User: What chemical problem does this site on 5-formyltetrahydrofolate cyclo-ligase, from an unclassified Spiroplasma, pose for a 64-residue minibinder?

Target: MFDKHLLRKSALKVRLAMVKDDKEQYDQKIINFITNNDDFQKAKIIGLFSPIRGEVNVNLLISFCFNNDKIVGLPRMQDDNSLLFYQITSFDDLVIDNNYNILQPNLQCKMLMTSEINICFLPFLAYDSSGARVGYGKGYYDRTLVDFKNPIIGIGYSWQKTIEEITVDKNDILMHQVITEIGIEKF

Starting binder: MLTERQALRRFAPLVRAAARLGSDLLDSVLEDFFEFMRREAGPPSFDYRRRRSREELLAAVRRV

Folding the sequences together gives this model.
């Protein structure tokens, strides 16, 4: 078991340094792959995220969901390092979290049970060919999705794929698919 | 404890991406990689911050 701190630090540096026009093109390709994904097309209740720190800009996908009769759940961070998903119907439902400067649903939004979510998309800093990922290190998704029975799909860029397998702990979730600018990988 | 090869295989895609994006970013990523190796794989067999060792490291990155 190795400390992933420096891998996270470097991956974040590279993601933040992506050329703006290239990132915009990659993000559009990724969104197109998602909207053509069978699991996404069948799903009614979609778990997404508010993108931060150079993550794939899924706000266009959120807008697509609003316009295509899909329910969008976004997470609020909890004190125990888990996530609760709340339905948003507009970007006006979002407020800024004081600690991380991340947009999250306001407290008037309807809470969604994790079991109601038909598909969950999550970000990562690195992933491998087994569907393991490196996140920011707090275990938010691992705690939240431990009993989740529906597709878990990672969203990121192809350069975030490690050649060497990521060591996972028994409590770490695995992604079922990863979608990058080059396409869809299934595990 | 990782082997040096295992450490390289974890950082190689980041090193390649950083190299395409610019030399300042590459230097910053290599600094992190050297510290990662020192902590997780034991003392590196060479000091890649030296010009010759850096060239060898970048060649190894291209091969993985």
């Amino acid at each position: 078991m190795f400390d992933k701190h420096l891998l996270r630090k470097s991956a974040l540096k590279v993601r933040l340094a992506m050329v703006k026009d290239d990132k915009e093109q990659y993000d559009q390709k990724i969104i197109n792959f998602i909207t053509n994904n069978d699991d996404f097309q069948k799903a009614k209740i979609i778990g997404l995220f508010s993108p931060i720190r150079g993550e794939v800009n899924v706000n266009l996908l959120i807008s697509f969901c609003f316009n295509n009769d899909k329910i969008v759940g976004l997470p609020r961070m909890q004190d125990d390092n888990s996530l609760l998903f709340y339905q948003i119907t507009s970007f006006d439902d979002l407020v800024i979290d004081n600690n991380y400067n991340i947009l999250q649903p306001n407290l008037q939004c309807k809470m969604l049970m994790t079991s109601e979510i038909n598909i969950c998309f999550l970000p990562f800093l690195a992933y491998d060919s087994s569907g393991a990922r490196v996140g920011y290190g707090k275990g938010y998704y691992d705690r939240t999705l431990v009993d989740f029975k529906n597709p878990i799909i990672g969203i990121g860029y192809s350069w975030q794929k490690t050649i060497e397998e990521i060591t996972v702990d028994k409590n770490d979730i695995l992604m079922h698919q990863v979608i990058t600018e080059i396409g869809i990988e299934k595990f | 404890m990782l082997t040096e090869r295992q450490a390289l295989r974890r950082f190689a895609p980041l090193v390649r991406a950083a190299a395409r994006l610019g030399s300042d970013l590459l230097d910053s990523v290599l600094e992190d990689f050297f510290e990662f190796m020192r902590r997780e794989a034991g003392p590196p067999s060479f000091d890649y911050r030296r010009r010759r060792s850096r060239e060898e490291l970048l060649a190894a990155v291209r091969r993985v």

Expert: The binder must cover hydrophobic side chains spread over helices and loops while accommodating the lysines and carboxylates beside them. All structures and outcomes here are computed, with no measurement behind them.

User: Call the best design so far the incumbent, and apply each swap to it. Does S28A impair predicted binding?

Expert: Yes, predicted binding is greatly impaired. S28, on the binder's second helix, hydrogen-bonds to target K13, which alanine hardly reaches. Binder contacts with target L6 and D3 also drop away. That lysine probably prefers a polar partner.

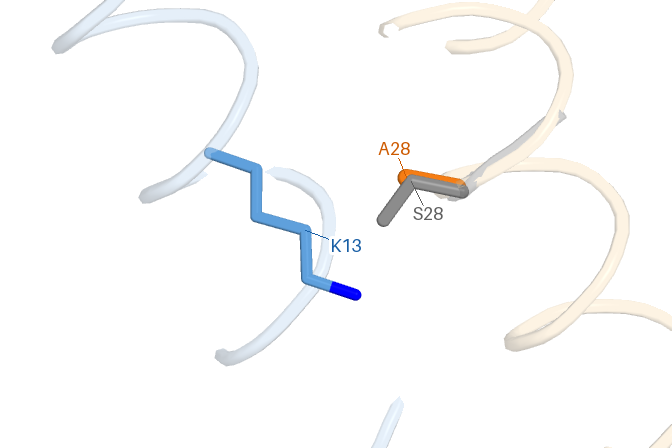
S28A beside target K13, with the old side chain gray, the new one orange and target residues blue. Dashes in these pictures mark polar contacts in a single prediction; the text follows the consensus of the predictions, so the two can differ.

User: What is the expected outcome of E35W?

Expert: Binding is predicted to be much impaired. E35, on the second helix, rests against target L6, whereas tryptophan finds no lasting partner. New contacts form with target D3, but binder R10, R39 and V64 lose target F2, L6 and I163, respectively. The bulky ring may unsettle the wider fit.

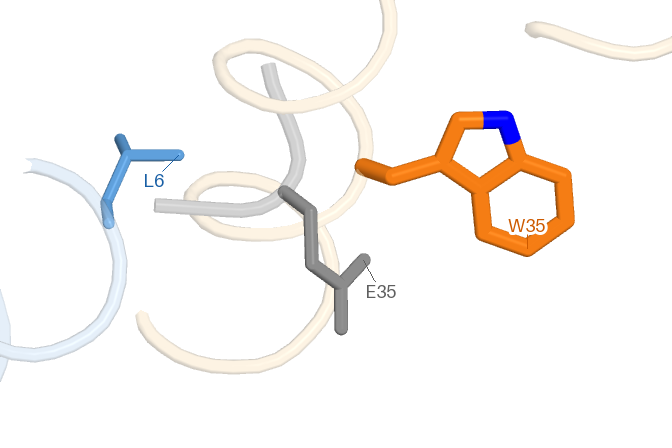
E35W with target L6.

User: Would A18Q with L21I be expected to raise or lower binding?

Expert: The prediction is a sharp drop. On the first helix, A18 grazes target V14 and L21 lies against target A17. The new design has no reliable modelled placement, so contacts cannot explain the loss or assign it to either swap.

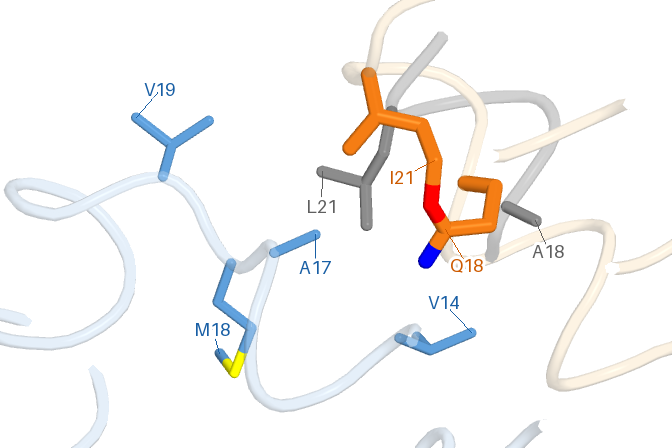
A18Q and L21I with target V14, A17, M18 and V19.

User: Is the target predicted to be bound less tightly after L14I and E40V?

Expert: Yes, less tightly, by prediction. On the first helix, I14 keeps leucine's contacts with target S10, A11 and W159 and adds L7. On the second, V40 still meets target F2 but lacks glutamate's hydrogen bond to the target's D3 backbone. Binder R10 and F36 also leave F2. These losses may outweigh the gains, though neither swap is isolated.

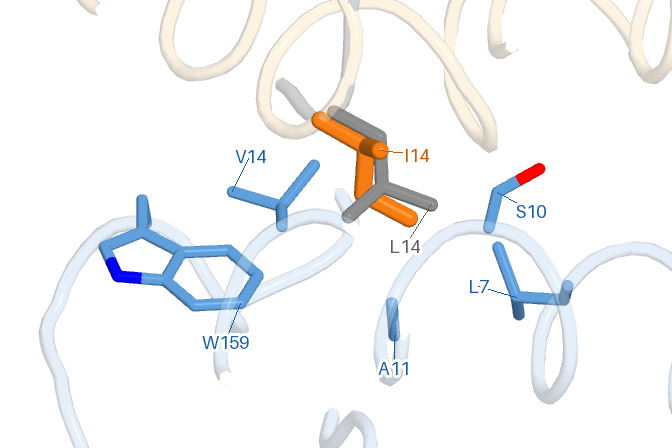
L14I with target L7, S10, A11, V14 and W159.

User: Do F11H and L21Q make this a weaker binder, as modelled?

Expert: Yes, it is predicted to be far weaker. Binder position 11 trades target L6 and L7 for F2, position 21 trades target A17 for M18, and binder R9 loses its salt bridge to target E164. Both first-helix swaps put polar groups where hydrophobic ones packed, a plausible joint cost.

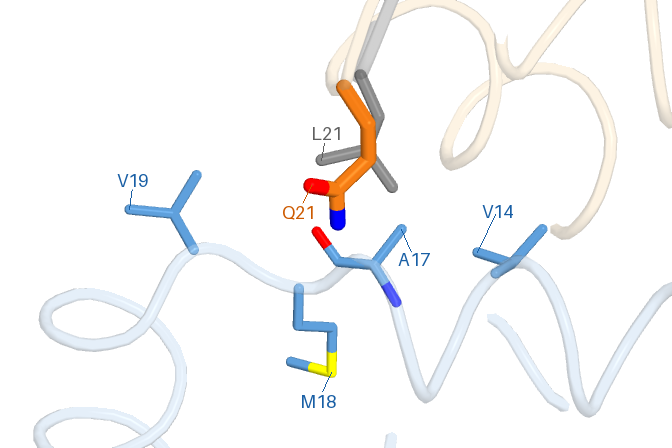
L21Q with target V14, A17, M18 and V19.

User: How would you characterise the impact of E35A on the bound state?

Expert: The modelled bound state is strongly destabilised. Like tryptophan, alanine gives up target L6, and binder R39 and V64 again lose their contacts. Since both large and small replacements suffer, glutamate's charge or shape seems to matter.

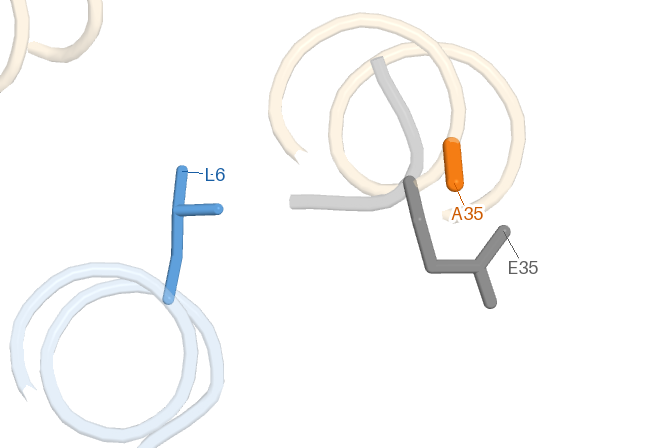
E35A with target L6.

User: Does L2M impair computed binding?

Expert: No, it improves predicted binding, and this design replaces the start as incumbent. In the binder's N-terminal loop, leucine only brushes target F2, while methionine settles against it, perhaps through its longer, flexible reach. Binder R9 also gains a backbone hydrogen bond with target E164.

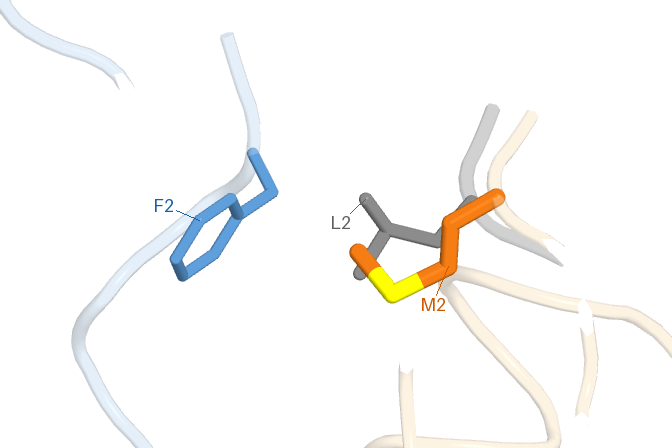
L2M with target F2.

User: What should we expect from R10I with E31R?

Expert: Binding is expected to improve, so both join M2 in the incumbent. On the first helix, I10 retains arginine's contacts with target F2 and E164, gives up a hydrogen bond to the target's E165 backbone and adds target L7. Binder Q6 and R9 gain hydrogen bonds to target E164 and I163, respectively. Position 31, on the second helix, has no stable partner before or after. Better hydrophobic packing is a reasonable guess, but the credit belongs to the pair.

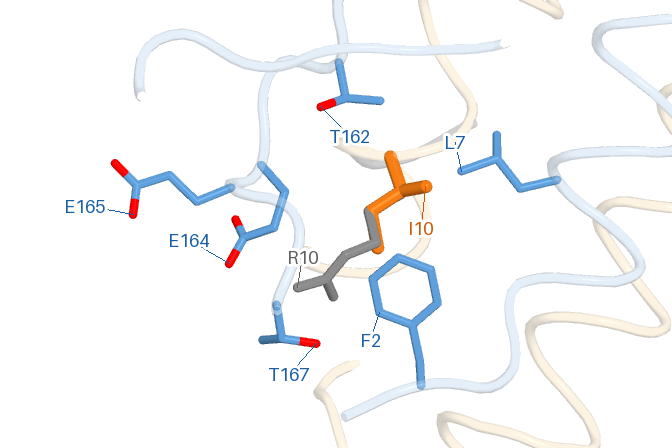
R10I with target residues including F2, L7, E164 and E165.

User: Would M37T be expected to raise or lower binding?

Expert: It is predicted to raise it, and T37 is carried forward. Neither side chain at this second-helix position holds a contact with the target, so the interface offers no explanation.

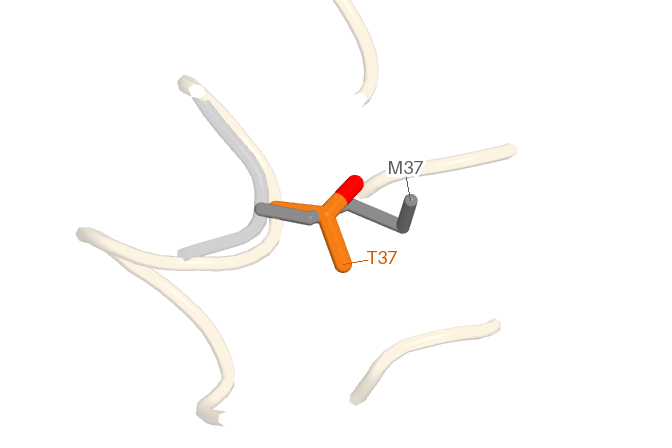
M37T, with no target residue near enough to draw.

User: Is the target expected to be held less tightly after Q6N?

Expert: No, about as tightly in the prediction, so the incumbent stays. The shorter first-helix amide still touches target E164 but loses its hydrogen bond, suggesting that this bond adds little.

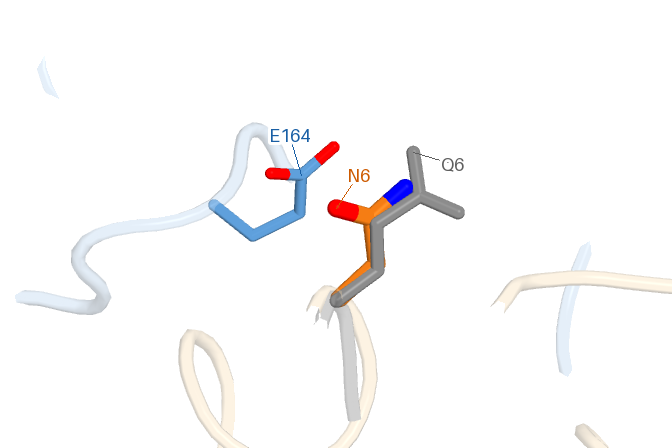
Q6N with target E164.

User: Is D24P predicted to weaken the binder?

Expert: No, expected binding is essentially unchanged, and D24 stays. Neither residue engages the target steadily. Proline often disrupts helices, but may be tolerated here near the start of the second.

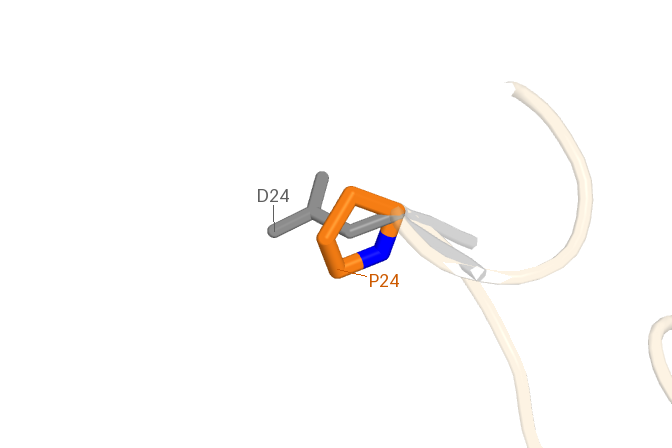
D24P, with no target residue near enough to draw.

User: How do L21R and S28D affect the bound state?

Expert: The computed bound state is about as stable, and neither swap is kept. R21 preserves leucine's contact with target A17, presumably through its hydrocarbon stem. D28 loses serine's hydrogen bond but lies against target K13, where its negative charge may compensate.

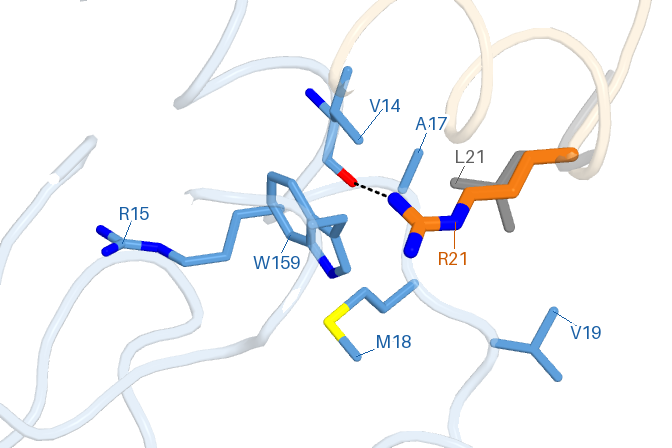
L21R with target residues including V14, A17 and M18.

User: Does S28E impair modelled binding?

Expert: No, predicted binding is left intact, and S28 remains. Glutamate replaces the hydrogen bond to target K13 with packing and a salt bridge. Alongside alanine and aspartate, this suggests that a polar partner matters more than a charge.

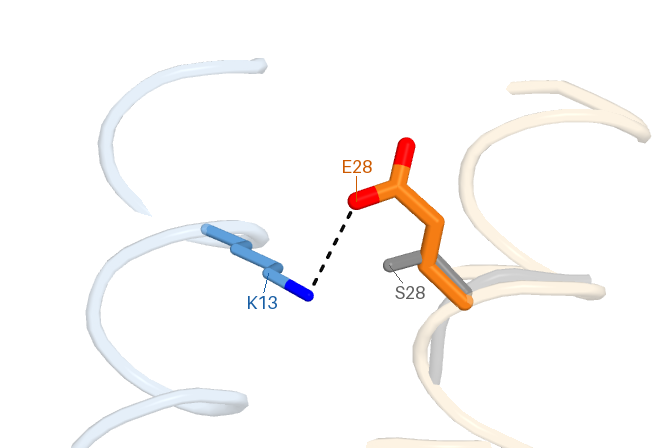
S28E with target K13.

User: What is the expected outcome of F11Y?

Expert: Likely comparable to the incumbent, which stands. Phenylalanine sits against target L6 and L7. Tyrosine hydrogen-bonds to their backbones and to target S10, and packs against L7 and S10, while binder V29 loses S10. The new bonds may only repay the cost of burying a hydroxyl.

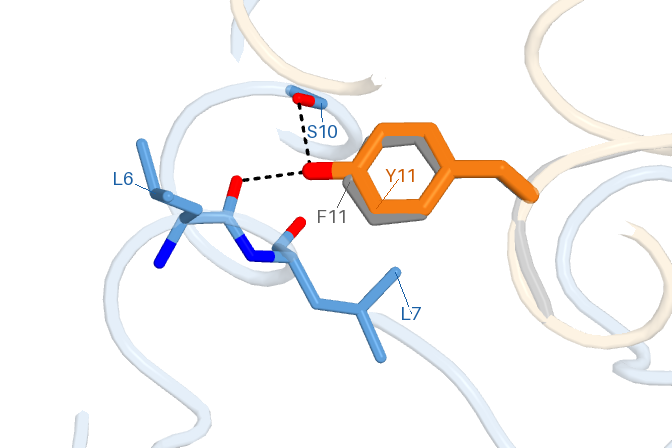
F11Y with target L6, L7 and S10.

User: Would L25K with R39L be predicted to raise or lower binding?

Expert: Most likely neither, so both are left behind. On the second helix, L25 covers target K13, V14 and A17, while lysine keeps only A17. L39 scarcely reaches target L6, which arginine touched. Binder L21 picks up target V14, possibly cushioning the loss.

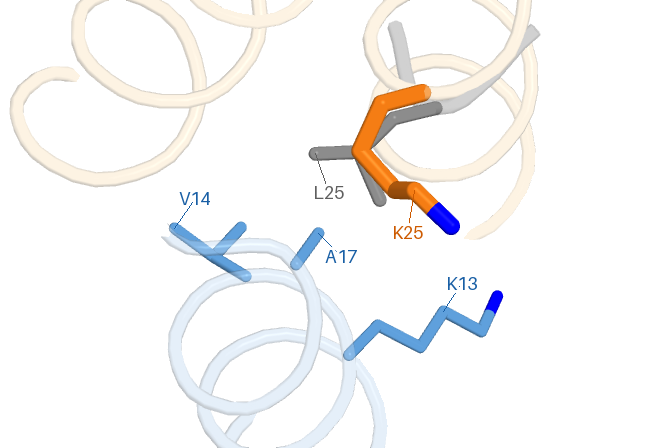
L25K with target K13, V14 and A17.

User: Is the target expected to be bound less tightly after D32E and R39K?

Expert: No, about equally tightly as modelled, and the incumbent holds. On the second helix, E32 preserves aspartate's salt bridges to target K9 and K13 and its hydrogen bond to target S10. Position 39 leaves target L6 for a faint contact with D3, and binder L25 loses target A17. Keeping the carboxylate network may be what counts.

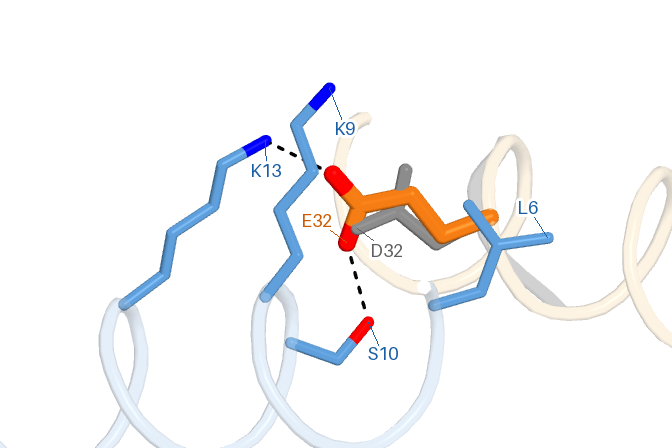
D32E with target L6, K9, S10 and K13.

User: Which design is best overall?

Expert: The one carrying L2M, R10I, E31R and M37T. Its interface is confidently modelled, and its predicted binding is far better than the start's.

Final binder: MMTERQALRIFAPLVRAAARLGSDLLDSVLRDFFEFTRREAGPPSFDYRRRRSREELLAAVRRV

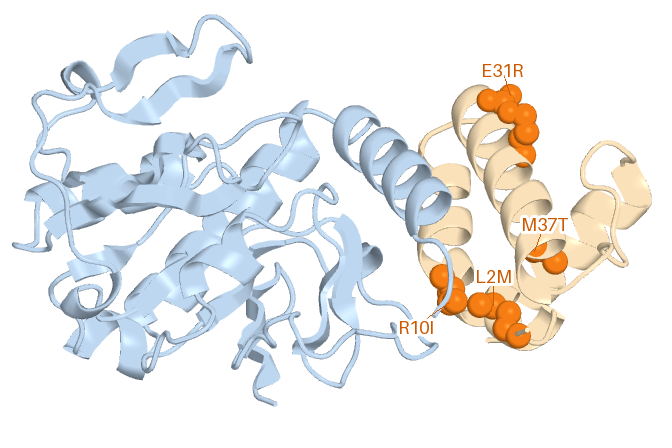
The final complex, with the target pale blue, the binder pale orange and changed side chains as orange spheres.

User: What does this target want from a binder?

Expert: The predictions favor hydrophobic cover for target F2, L6 and L7, supplied by binder M2, I10, F36 and a phenylalanine or tyrosine at 11. Nonpolar binder P13, L14 and A17 extend that cover to target I163 and W159, while binder R9 pairs with target E164.

On the binder's second helix, they favor a carboxylate at 32 for target K9 and K13, serine or an acid at 28, and glutamate at 35. Threonine at 37 helps for reasons the contacts leave open, and positions 6, 24 and 39 appear tolerant.

They argue against alanine at binder position 28 and alanine or tryptophan at 35. They also disfavor A18Q with L21I, L14I with E40V, and F11H with L21Q, though only as pairs.